An exposed β-strand poses a double chemical problem for a binder: its backbone needs hydrogen-bond partners in the proper geometry, while its side chains need a surface that fits them. On this bacterial EthD domain-containing protein, the site combined an aromatic-rich strand with a neighbouring helix and loops, and the binder was a 70-residue miniprotein. All structures and binding outcomes here were computed predictions, not measurements.

Target sequence: MYRLTVLYGHPEDPAAFDEYYAETHIPLARKMKGLTGWTIGHCEAAEDGGKPPYYMIVGLYAESREALEAILASPEGRATVDDVPNFATGGAWFFFDDEQPIIPVSLS

Starting binder: GSPPSSSASERAMREQLRYLLENEPELLRRIFREFAGKKAVRLPIRFSDGRGYILILPKAKARKILRELQ

The first variant, S9→V in binder helix 1, had lower predicted affinity than the start. The serine had rested against target Y54 and W93. Valine may have been too bulky there, or missed the hydroxyl, but the variant could not be placed reliably.

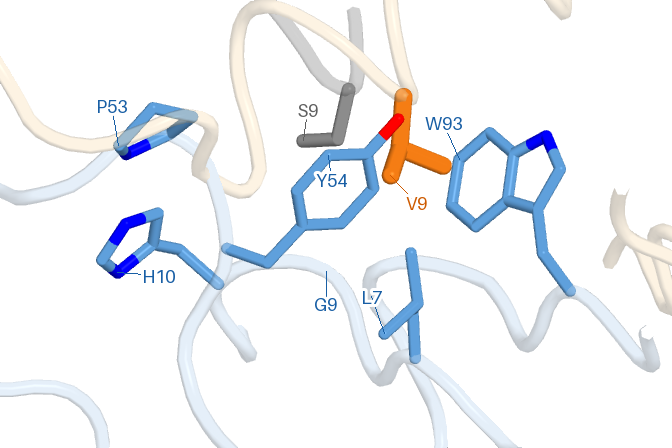
S9→V overlaid on the earlier pose near target Y54 and W93, with the old side chain gray, the new one orange and target residues blue. Throughout, dashed lines are the polar contacts of just the one model drawn; the description keeps to bonds found in a majority of the models.

I56→F, in binder strand 2, left predicted affinity about the same. The ring kept isoleucine's contacts with target V84, P85 and F94 and added packing against V81 and A92. Other contacts shifted, and the salt bridge from binder R42 to target D82 disappeared, so gains and losses may have cancelled. The start remained the running best.

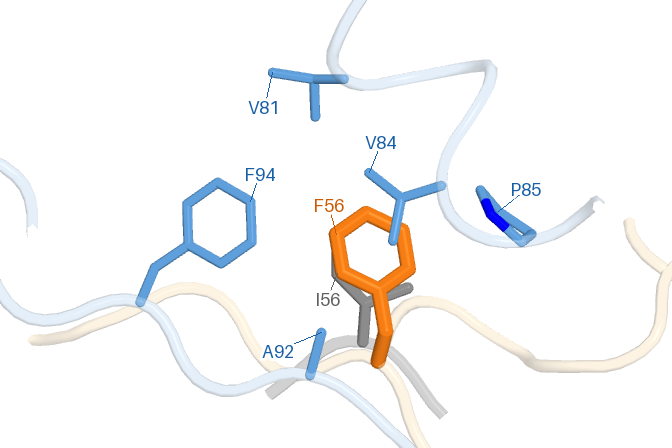
I56→F among target V81, V84, P85, A92 and F94.

With A12→N + F47→E, the modelled interface improved greatly. In helix 1, asparagine kept alanine's packing against target W93 and added a hydrogen bond to it, while position 47, in strand 1, made no steady target contact before or after. The new bond was a plausible cause, but neither change was tried alone. Both were carried forward.

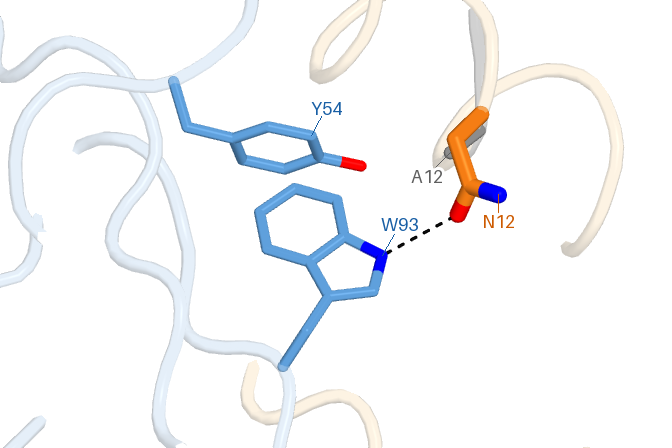
A12→N beside target Y54 and W93.

A8→V + K61→Y was expected to hurt badly and was dropped. Valine in helix 1 still met target P53, while tyrosine in helix 3 lost lysine's glancing contact with target T89. Two hydrogen bonds also vanished, from binder K39 to target N86 and between the backbones of binder S9 and target P53. The damage could not be assigned to either change.

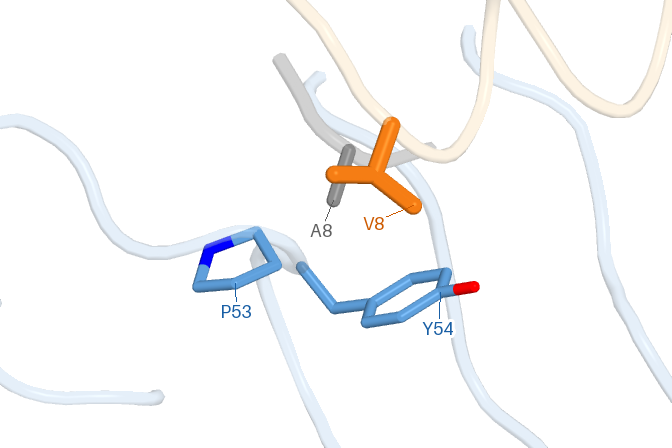
A8→V next to target P53 and Y54.

P58→L, in strand 2, gave higher predicted affinity and joined the running best. Proline had lain against target T89 alone, whereas leucine reached both T89 and P85. The longer side chain probably covered more nonpolar surface where the target's helix gave way to a loop.

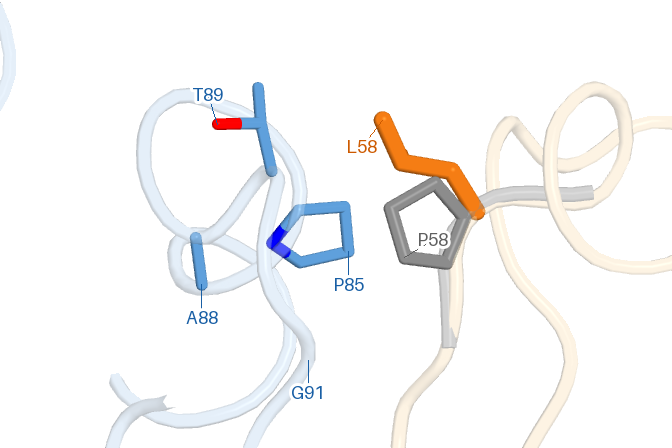
P58→L with target P85, A88, T89 and G91.

After L55→P, in the same strand, the modelled interface deteriorated severely, so leucine stayed. It had packed against target W93, and the proline variant had no dependable binding position. Proline lacks an amide hydrogen and restricts the backbone, so it probably distorted the strand between binder I54 and I56, whose backbones paired with target F94 and A92.

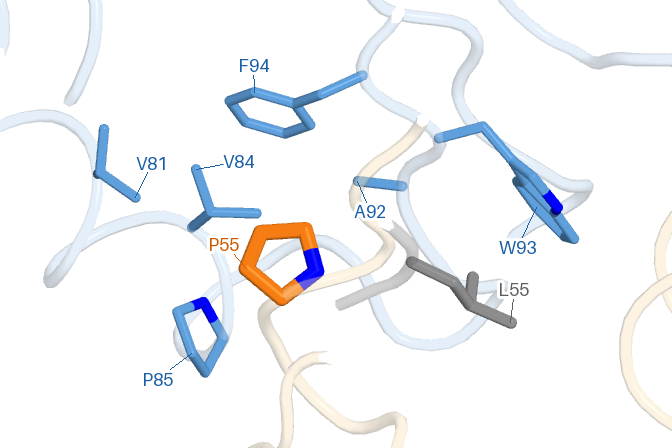
L55→P overlaid on the earlier pose, near target A92, W93 and F94.

A8→S made no appreciable difference to predicted affinity and was not kept. Serine only grazed target P53, where alanine had sat more closely, suggesting that this contact contributed little.

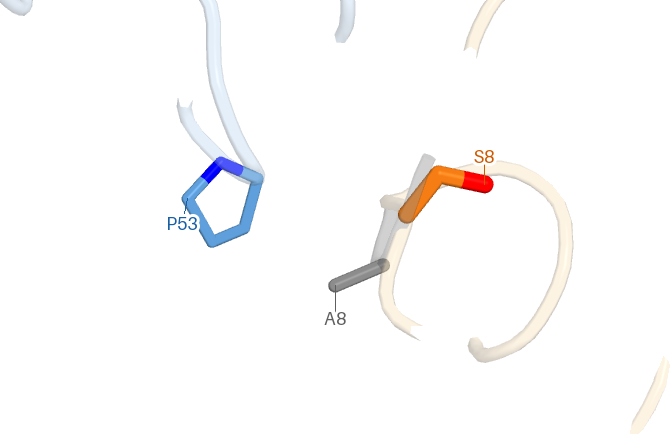
A8→S beside target P53.

K39→M, in a binder loop, gave much lower predicted affinity. Lysine had donated a hydrogen bond to target N86, whereas methionine merely brushed target P85 and N86. Since methionine has a similar reach but no amine, the polar tip seemed to be what mattered. Lysine was retained.

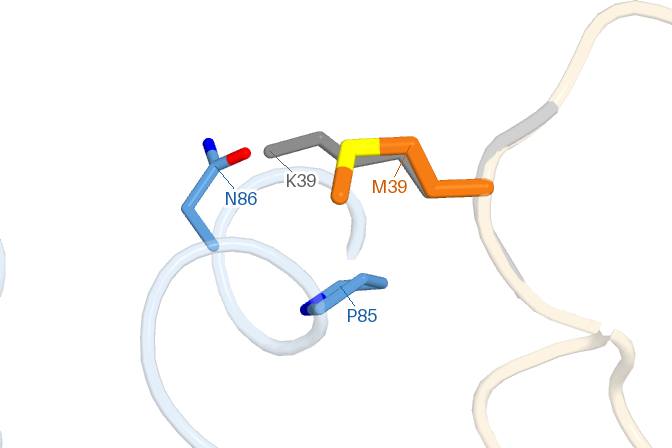
K39→M near target P85 and N86.

Back in strand 2, L55→Y was expected to hurt considerably and was set aside. Leucine's fit against target W93 gave way to an uncertain arrangement of the two proteins. Tyrosine can stack with tryptophan, but its larger, rigid ring may not have fitted this space.

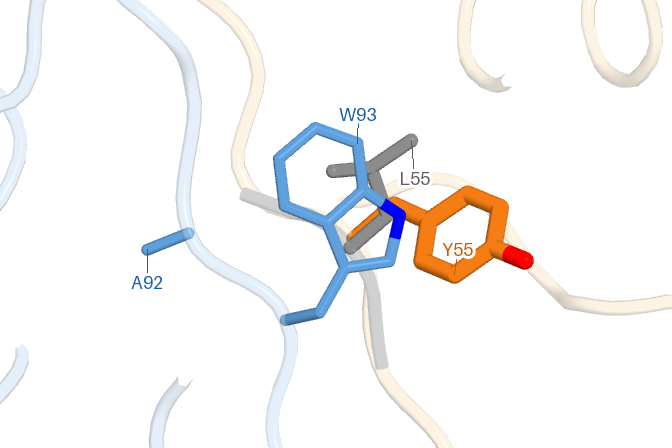
L55→Y with target A92 and W93.

With I56→K, the modelled interface deteriorated sharply, and isoleucine stayed. It had nestled against target V84 and F94, while the lysine variant gave no trustworthy placement. The likely cost was burying a charge in a hydrophobic patch, consistent with the earlier tolerance of phenylalanine.

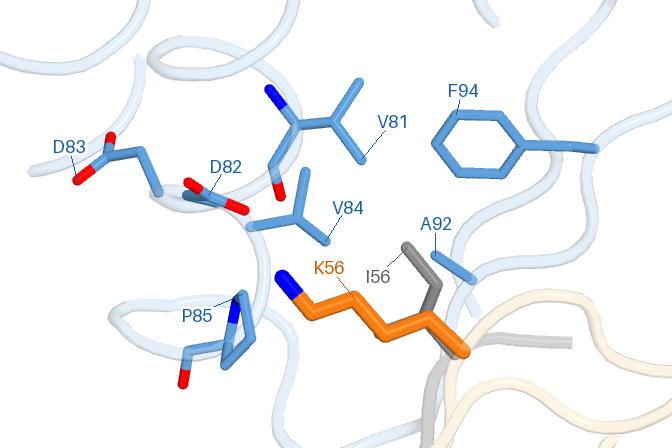
I56→K overlaid on the earlier pose, among target V81, V84, P85 and F94.

Y53→G, also in strand 2, was expected to help and was carried forward. The binder's tyrosine had covered target W93 and F95, whereas glycine scarcely reached target F94 and F95. However, binder I45 now packed against F95, so removing the ring may have let strand 1 settle onto the target.

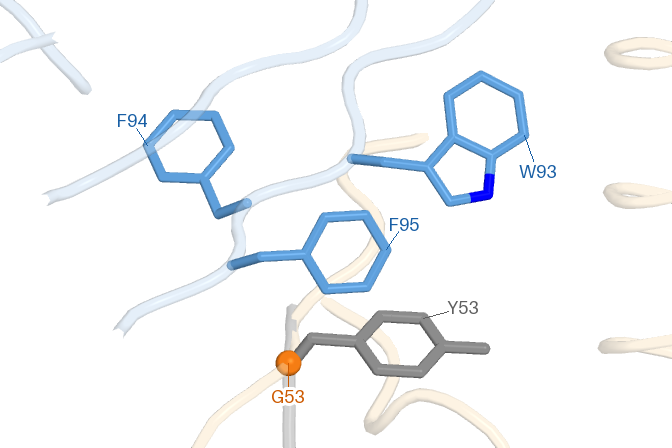
Y53→G opposite target W93, F94 and F95.

For A8→R + M13→Q, both in helix 1, predicted affinity was lower, and neither was kept. Arginine maintained the contact with target P53, while glutamine exchanged methionine's packing on target W93 for a hydrogen bond to the backbone of target G90. Binder N12 also switched its hydrogen bond from target W93 to Y54, and binder S9 bonded to W93 instead of packing against it. Poorer coverage of the tryptophan was a possible cause.

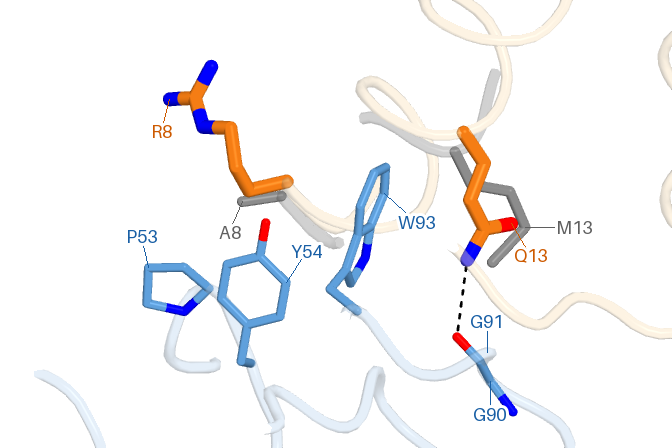
A8→R + M13→Q with target P53, Y54, G90 and W93.

R51→T, in strand 2, was expected neither to help nor to hurt, and arginine remained. A marginal contact with target R65 became an equally faint one with target F95, while binder I45 gained target W93 without evident benefit.

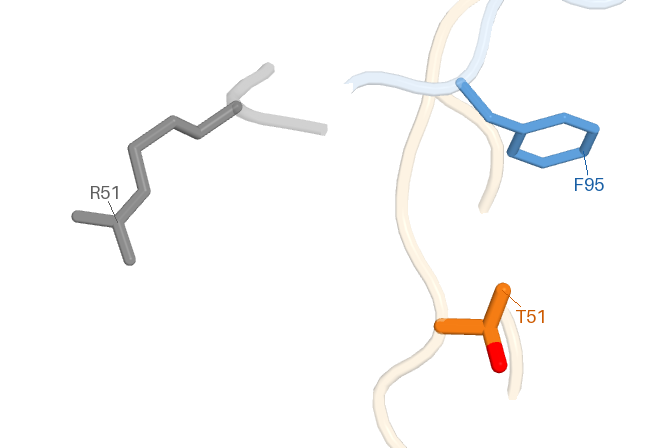
R51→T near target F95, with the old binder overlaid on the new pose.

One residue along, G52→E improved the modelled interface and entered the running best. Glycine's backbone hydrogen bond with target F96 was lost, and glutamate only skimmed target F95. The gain may have been indirect, since in strand 1 binder I45 now met target W93 and binder E47 met F95.

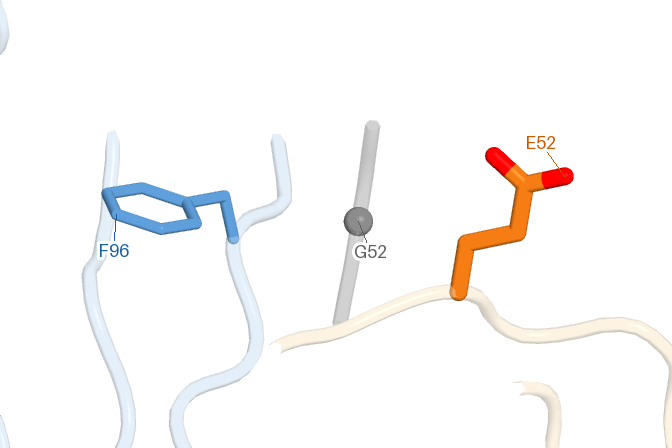
G52→E beside target F96.

With I54→V in the binder, predicted affinity was essentially unchanged, and the running best stood. Both residues formed the backbone hydrogen bond with target F94. Both are also β-branched and suit a strand, which probably made the extra methyl group dispensable.

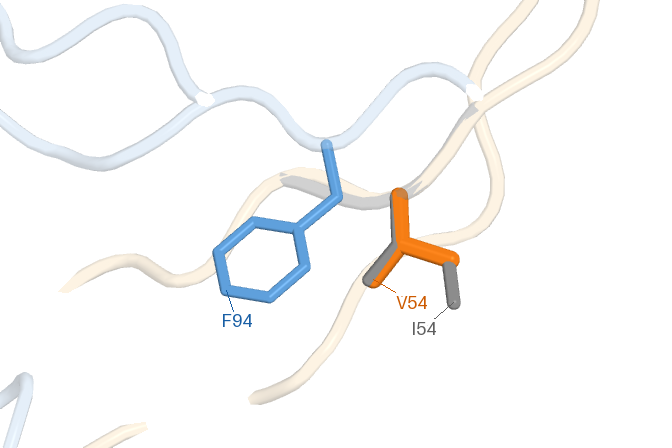
I54→V alongside target F94.

A8→R on its own left the modelled interface about as good as before and was not adopted. Arginine lay against target P53 as alanine had, although binder S9 lost a hydrogen bond to that proline's backbone. This pointed to M13→Q as the liability in the earlier pair, with the caveat that the binder had since changed.

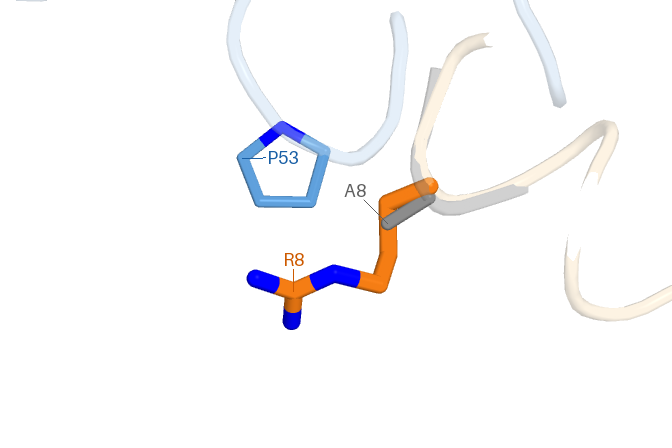
A8→R next to target P53.

N12→H, in helix 1, lowered predicted affinity. Histidine preserved asparagine's packing and hydrogen bond with target W93 and added a bond to target Y54. Elsewhere, binder S9 and K39 lost hydrogen bonds to target P53 and N86, and binder E47 left target F95. The larger ring may have nudged the binder enough to outweigh the local gain.

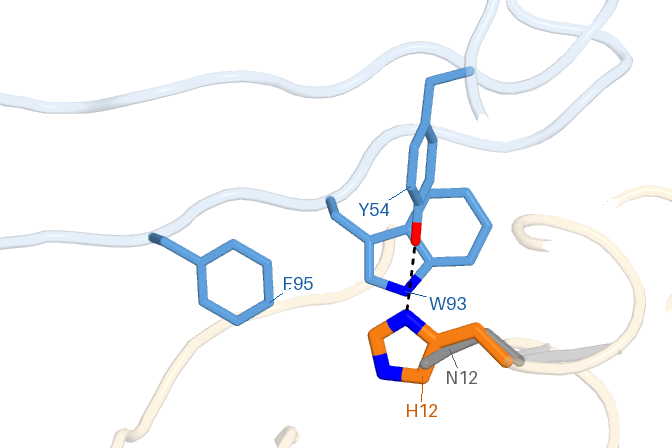
N12→H with target Y54, W93 and F95.

The best design overall carried A12→N + F47→E + G52→E + Y53→G + P58→L. Its interface was modelled with confidence, and its predicted affinity was far higher than that of the start.

Final binder: GSPPSSSASERNMREQLRYLLENEPELLRRIFREFAGKKAVRLPIRESDGREGILILLKAKARKILRELQ

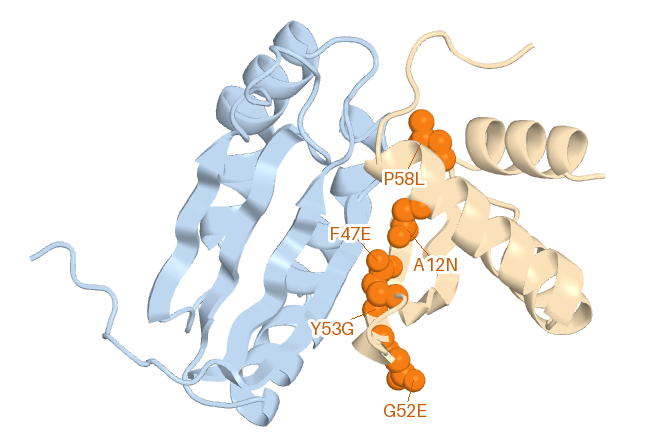
The whole final complex, with the target pale blue, the binder pale orange and side chains that differ from the start as orange spheres.

For this target, the predictions favored a binder strand paired through the backbones of positions 54 and 56 with target F94 and A92. Along that strand, they favored leucine at 55 against target W93, a hydrophobic residue at 56 against target V84 and F94, and leucine at 58 spanning target P85 and T89. Glutamate at 52 and glycine at 53 were preferred, perhaps because they let binder I45 and E47 reach the target's aromatic rings. Binder S9, N12 and probably M13 suited the space around target W93, while binder K39 supplied a hydrogen bond to target N86 and binder R42, never varied, a salt bridge to target D82. Binder positions 8, 51 and 54 tolerated the single changes tried. The predictions argued against proline or tyrosine at 55, lysine at 56, methionine at 39 and, less strongly, the bulkier valine at 9 or histidine at 12.